The target is ribonuclease P protein component 2, from Archaea.

Target sequence: MKTILPTLKERNRYLVYEVKENGKCTLNEIRQEMKRAMLQFLGEFEYAKANVLILDDFKKNRGIIKVGHKHVDKVKVALMFIKKFIVETKGVSGTLKKARIKFIGG

Starting nanobody, numbered sequentially along the chain: QVQLVESGGALVQPGGSLRLSCAASGFLSPDNAMRWYRQAPGKEREWVAGMYAGYGLISYEDSVKGRFTISRDDARNTVYLQMNSLKPEDTAVYYCNVSSGSSYWGQGTQVTVSS

Predicted starting complex, target first:
């Protein structure tokens, strides 16, 4: 296990989320609502520092958000406060490859 | 795994008050987001209130702000919704939701505000 200099290797995190809801939203609506929720919760200044990117990956109601490692917890909370649908955070990985293999591609 | 049971719903007159309870079967941690939703007949479910203890966050839908208060009692493993100044438009089935990685729902409790 490599524990030396973890901050240099873990500057970004890849959050796997799953959308759960009773109604249906288009992918565009889901992405816009997640962006709105994160911006509203973090505010413009911290949102910019978090370097959030909602990736194009979306399969079986799961997707990936890239975010700075210091801001992962606040992004999780912002997603919990979305009103239109429920978002579960299924896992956080240090690399995109791990996120795609373990949580999306299975 | 968490099971949730809501209680406290009743028939009240406009201007009245009710306190809803949501008892959890498992331990509630500071990392749980706790939410109340409501659904009126023939309408979609709407978010009412939410809290997340980890950041001291509490938020309300605009129409209930100042009238409703969400809280938690960790000793009783319970989430509350204190509802004051009730109006006919508050009539709905109220649902508790608790989430961390997975999301758990209660069965709902009926609140009816009618003169």
């Amino acid at each position: 296990m490599k524990t030396i200099l973890p901050t240099l290797k873990e500057r970004n995190r890849y959050l796997v989320y799953e959308v759960k809801e009773n109604g249906k939203c288009t992918l565009n609506e889901i992405r816009q609502e997640m962006k709105r929720a994160m911006l509203q919760f973090l505010g413009e200044f911290e949102y910019a520092k978090a370097n959030v990117l909602i990736l194009d990956d979306f399969k079986k109601n799961r997707g990936i958000i890239k975010v700075g490692h210091k801001h992962v917890d606040k992004v999780k909370v912002a997603l919990m406060f979305i009103k239109k649908f429920i978002v579960e955070t299924k896992g956080v990985s240090g690399t995109l490859k791990k996120a795609r293999i373990k949580f999306i591609g299975g | 795994q968490v099971q949730l049971v809501e209680s406290g719903g009743a028939l009240v007159q406009p201007g009245g008050s009710l306190r809803l309870s949501c008892a959890a079967s498992g331990f509630l941690s500071p990392d749980n987001a706790m939410r109340w939703y409501r659904q009126a007949p023939g309408k979609e479910r709407e978010w009412v209130a939410g809290m997340y203890a980890g950041y001291g966050l509490i938020s309300y839908e605009d129409s209930v702000k100042g009238r409703f208060t969400i809280s938690r009692d960790d000793a009783r493993n319970t989430v509350y919704l204190q509802m004051n100044s009730l109006k006919p438009e508050d009539t709905a089935v109220y649902y508790c939701n608790v989430s961390s990685g997975s999301s758990y729902w209660g069965q709902g409790t009926q609140v009816t505000v009618s003169s």

All structures here, and all gains, losses and neutral effects, are computed estimates rather than measurements.

## Step 1: G101->S/S103->T

In the binder's CDR3, G101 only grazes target E88, T89 and K90, while S103 rests against E88 and makes a backbone hydrogen bond to it. Together, the changes seem to help predicted binding greatly, and both enter the running best.

S101 makes a backbone hydrogen bond to target K90. T103 keeps the serine's contacts, adds a hydrogen bond to E88 and reaches I86. Binder S100 now pairs backbone to backbone with target T89, while binder Y37 leaves I86. CDR3 probably lies more securely along this target strand, though neither change can be credited alone.

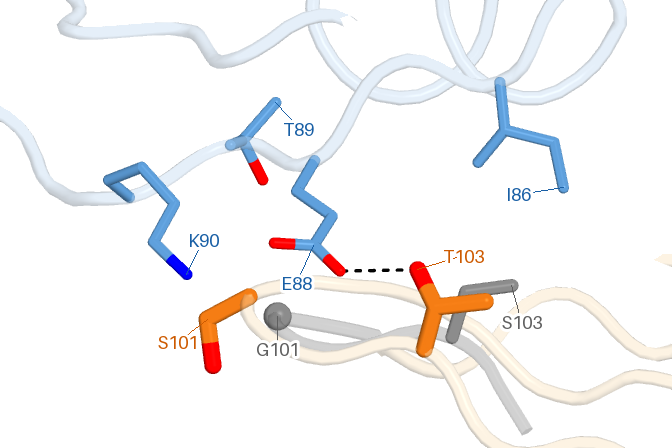
G101->S/S103->T beside target I86, E88, T89 and K90, with old side chains gray, new ones orange and target residues blue. Throughout, dashed lines are the polar contacts of just the one model drawn; the text goes by what most predictions agree on, which may be fewer bonds.

## Step 2: Y52->S/S99->G

Y52 in CDR2 lies against target V77, M80 and F81, whereas binder S99 has no consistent contact. Modelled with the target, this variant is seemingly a much weaker binder and is set aside.

No reliable binding arrangement emerges. Losing the ring or loosening CDR3 with glycine could be responsible, and this step cannot separate them.

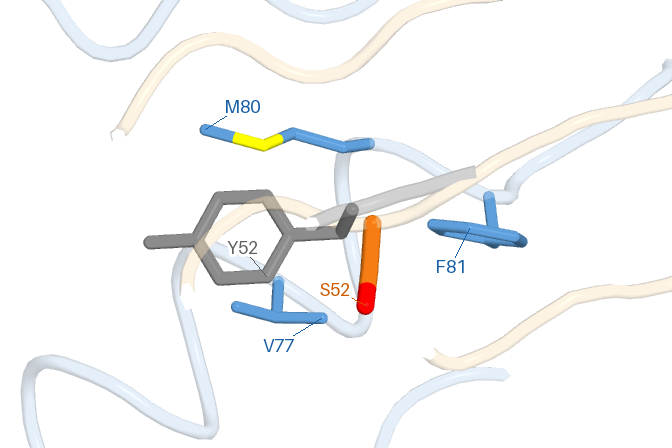
Y52->S near target V77, M80 and F81, with the variant laid onto the earlier design's pose.

## Step 3: Y55->L

Y55 in CDR2 leans on K74 and V77 of a target helix. The prediction is a setback, so tyrosine stays.

Leucine holds V77 but loses K74. The longer, flatter tyrosine may be better shaped to cover both the valine and the lysine's hydrocarbon stem.

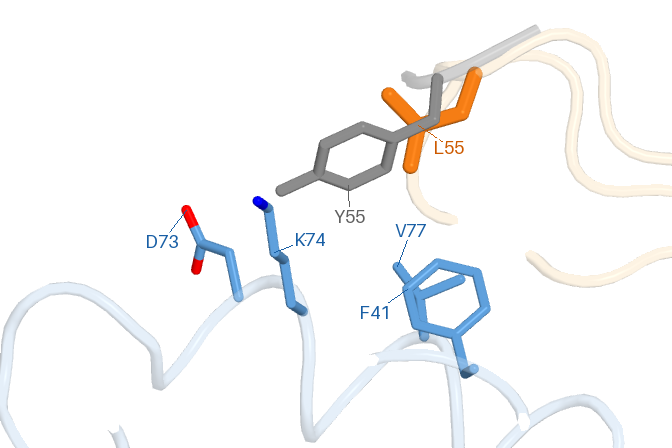
Y55->L with target F41, D73, K74 and V77.

## Step 4: S102->G

S102 in CDR3 makes only glancing contact with target E88. The change seems to hurt predicted binding and is dropped.

Glycine brushes E88 just as lightly, so contacts do not explain the loss. Extra flexibility between the hydrogen-bonding binder residues 101 and 103 is one possibility.

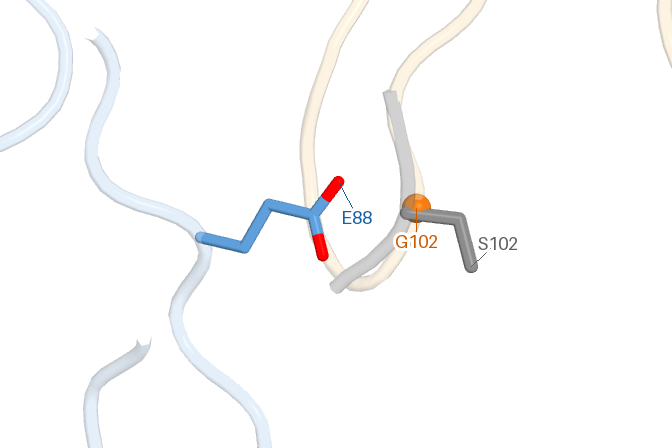
S102->G next to target E88.

## Step 5: L57->V

L57 in CDR2 sits against target F41 and F81. The modelled variant is seemingly no different as a binder, and the running best keeps leucine.

Valine reaches both rings too, which suggests that either aliphatic side chain serves this hydrophobic patch.

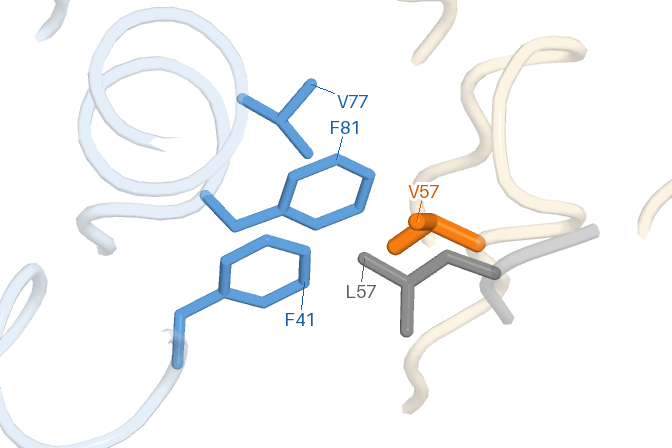
L57->V with target F41, V77 and F81.

## Step 6: Y55->R

Arginine replaces the binder tyrosine that covers target K74 and V77. The computed result is a large setback, and the change is discarded.

R55 finds no lasting partner, and binder L57 loses target F81. A salt bridge appears between binder D31 and target K76 but evidently does not compensate. A flexible positive side chain is probably ill suited to a site formed by lysine and valine.

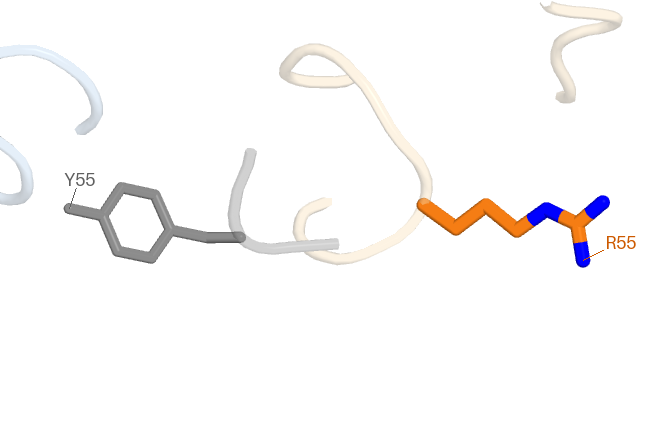
Y55->R, with the old binder laid onto the new pose and no target residue close enough to draw.

## Step 7: Y52->S

Binder Y52, in contact with target V77, M80 and F81, now changes alone. This seems to help predicted binding, and S52 joins the running best.

Serine retains only F81, but CDR1 gains contacts: A33 meets target F81, and D31 meets target D73 despite their like charges. Removing the ring may let CDR1 settle closer to the helix. The loss in step 2 therefore points to S99->G, alone or in combination with S52.

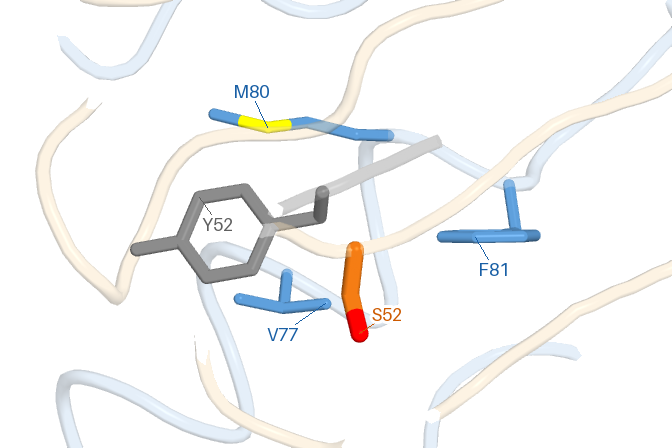
Y52->S with target V77, M80 and F81.

## Step 8: S102->Y

Binder S102, still only skimming target E88, is exchanged for a large aromatic residue. In the model, the variant is seemingly a far weaker binder and is not kept.

Tyrosine merely grazes E88 and K90, while over in CDR2, S52 loses target F81 and Y55 loses a contact it had with F41. The bulk may shift the whole binder without earning useful contact. Serine fares better here than either glycine or tyrosine.

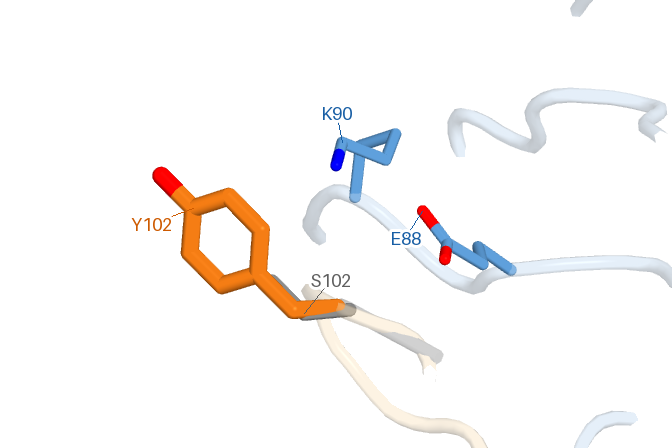
S102->Y beside target E88 and K90.

## Step 9: S52->G

Binder S52 touches target F81. Trimming it to glycine is a large predicted setback, so serine remains.

The complex cannot be modelled with confidence. Smaller is thus not always better here: glycine may give up the F81 contact and make CDR2 too mobile.

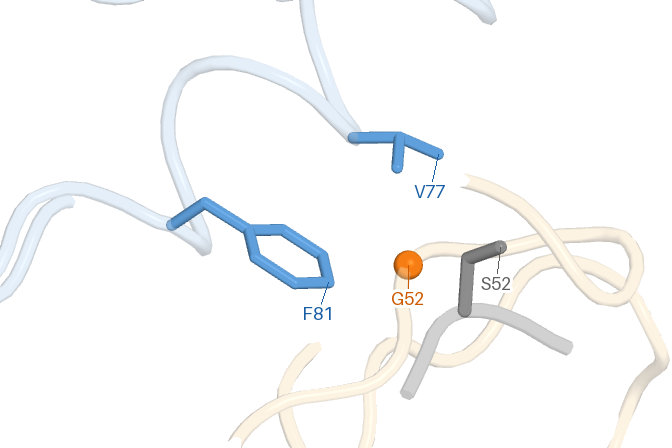
S52->G near target V77 and F81, with the variant laid onto the earlier design's pose.

## Step 10: S102->G/T103->S

Binder S102 lightly touches target E88, while T103 contacts I86 and hydrogen bonds to E88. The pair seems to hurt predicted binding badly, and neither change is retained.

No dependable placement is found. S102->G was already unfavorable in an earlier design, and losing threonine's methyl group may weaken the hold on I86, but their shares are unresolved.

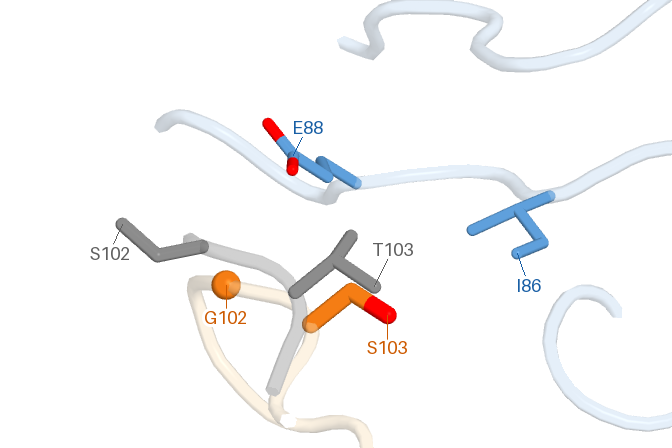
S102->G/T103->S near target I86 and E88, with the variant laid onto the earlier design's pose.

## Step 11: M34->V/S100->G

M34 in CDR1 has no regular target contact, and S100 in CDR3 pairs its backbone with that of target T89. The modelled variant is seemingly a much poorer binder, leaving the running best unchanged.

Its position on the target is uncertain. Glycine could loosen the backbone pairing, or valine could disturb the nanobody's core, where residue 34 usually points.

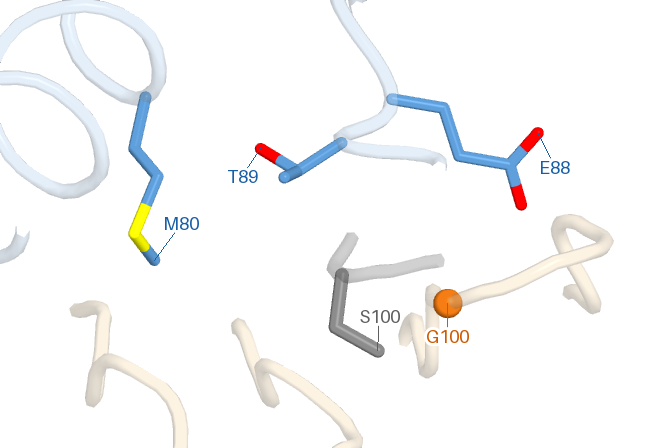
S100->G with target M80, E88 and T89.

## Step 12: Y55->I

In the running best, binder Y55 contacts target F41, K74 and V77. Isoleucine is a large computed setback and is not adopted.

No convincing complex forms in the model. With leucine and arginine also losing ground, the site appears to favor tyrosine's broad ring over hydrophobicity or length alone.

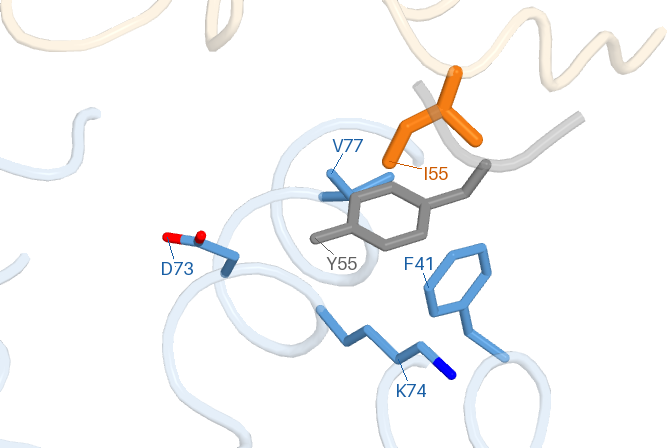
Y55->I with target F41, D73, K74 and V77.

## Step 13: S59->F

S59 in CDR2 lies against target F81. The change seems to hurt predicted binding severely, and serine is kept.

There is no trustworthy pose to inspect. Aromatic rings can pair well, but F81 is already flanked by binder S52 and L57, and there may be no room for another ring.

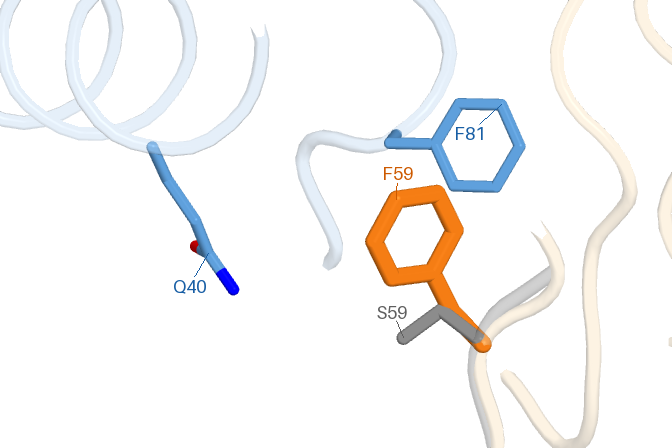
S59->F near target Q40 and F81, with the variant laid onto the earlier design's pose.

## Step 14: S100->N/S101->M

These binder serines make backbone hydrogen bonds to target T89 and K90, respectively. The variant is seemingly a far weaker binder in the model and goes no further.

The binder has no well-defined placement. Larger side chains might keep CDR3 from approaching the strand, though either change could be the cause.

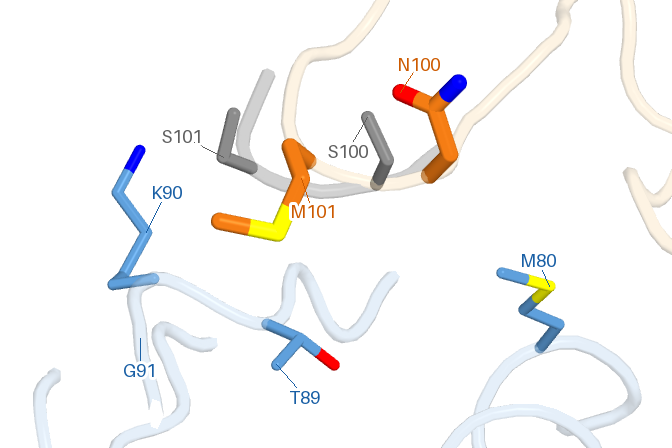
S100->N/S101->M with target M80, T89, K90 and G91.

## Step 15: S100->K

Binder S100, the backbone partner of target T89, changes by itself. The prediction is a large setback, so S100 stays.

Again the pose is unresolved. Lysine could in principle make the same backbone bond, so its length or charge is the likely problem. Along with the variants carrying glycine and asparagine, this suggests a position suited to a small side chain that still restrains the backbone.

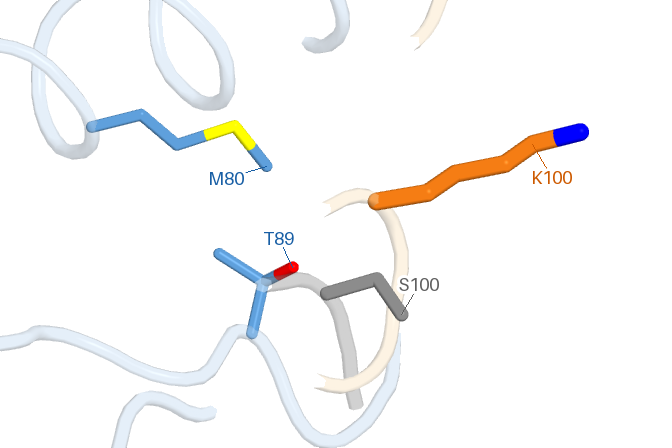
S100->K near target M80 and T89, with the variant laid onto the earlier design's pose.

## Step 16: A33->V

A33 in CDR1 meets target M80 and F81. The change seems to help predicted binding and is carried forward.

Valine keeps both and adds V77, while binder D31 no longer presses on target D73 and binder R35 loses its packing against M80. The branched side chain plausibly fills some of the space along the helix that Y52 vacated.

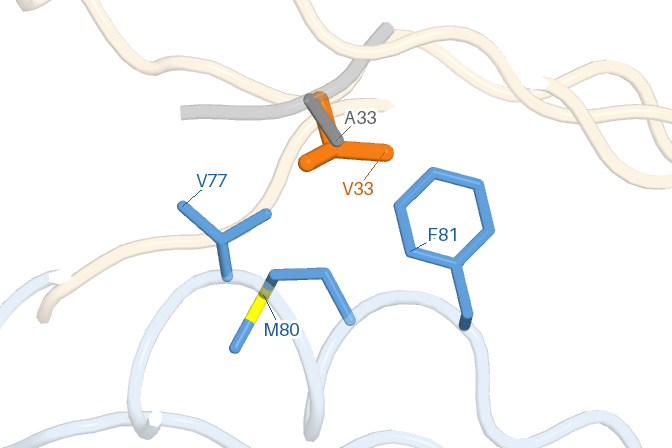
A33->V with target V77, M80 and F81.

## Final design

The best design overall carries A33->V/Y52->S/G101->S/S103->T. It is predicted to bind far better than the start, with a confidently modelled interface.

Final sequence: QVQLVESGGALVQPGGSLRLSCAASGFLSPDNVMRWYRQAPGKEREWVAGMSAGYGLISYEDSVKGRFTISRDDARNTVYLQMNSLKPEDTAVYYCNVSSSSTYWGQGTQVTVSS

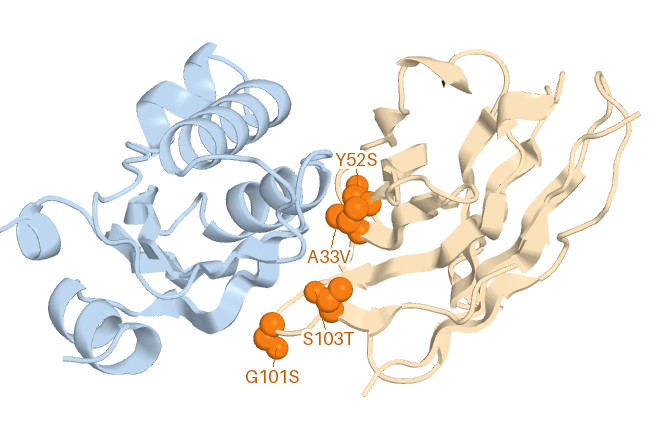
The whole final complex, with the target pale blue, the binder pale orange and side chains that differ from the start as orange spheres.

## What this target wants

On the helical surface formed by target F41, K74, V77, M80 and F81, the predictions favor closely fitted side chains. These are valine at binder position 33, tyrosine at 55, leucine or valine at 57, and small serines at 52 and 59.

Along the target strand from I86 to K90, they favor serines at binder positions 100 to 102 and threonine at 103. Backbone hydrogen bonds carry much of this contact, and T103 also reaches I86.

Other binder residues support the modelled interface but were not varied. R35 hydrogen bonds to the backbone of target M80, Y37 and W105 contact I86, W47 and Y60 engage K83, and R45 forms a salt bridge with E21.

The predictions argue against glycine at binder positions 52 and 102, and probably at 99 and 100. They also disfavor bulky residues at 59, 100 and 102, and aliphatic or positively charged replacements for Y55.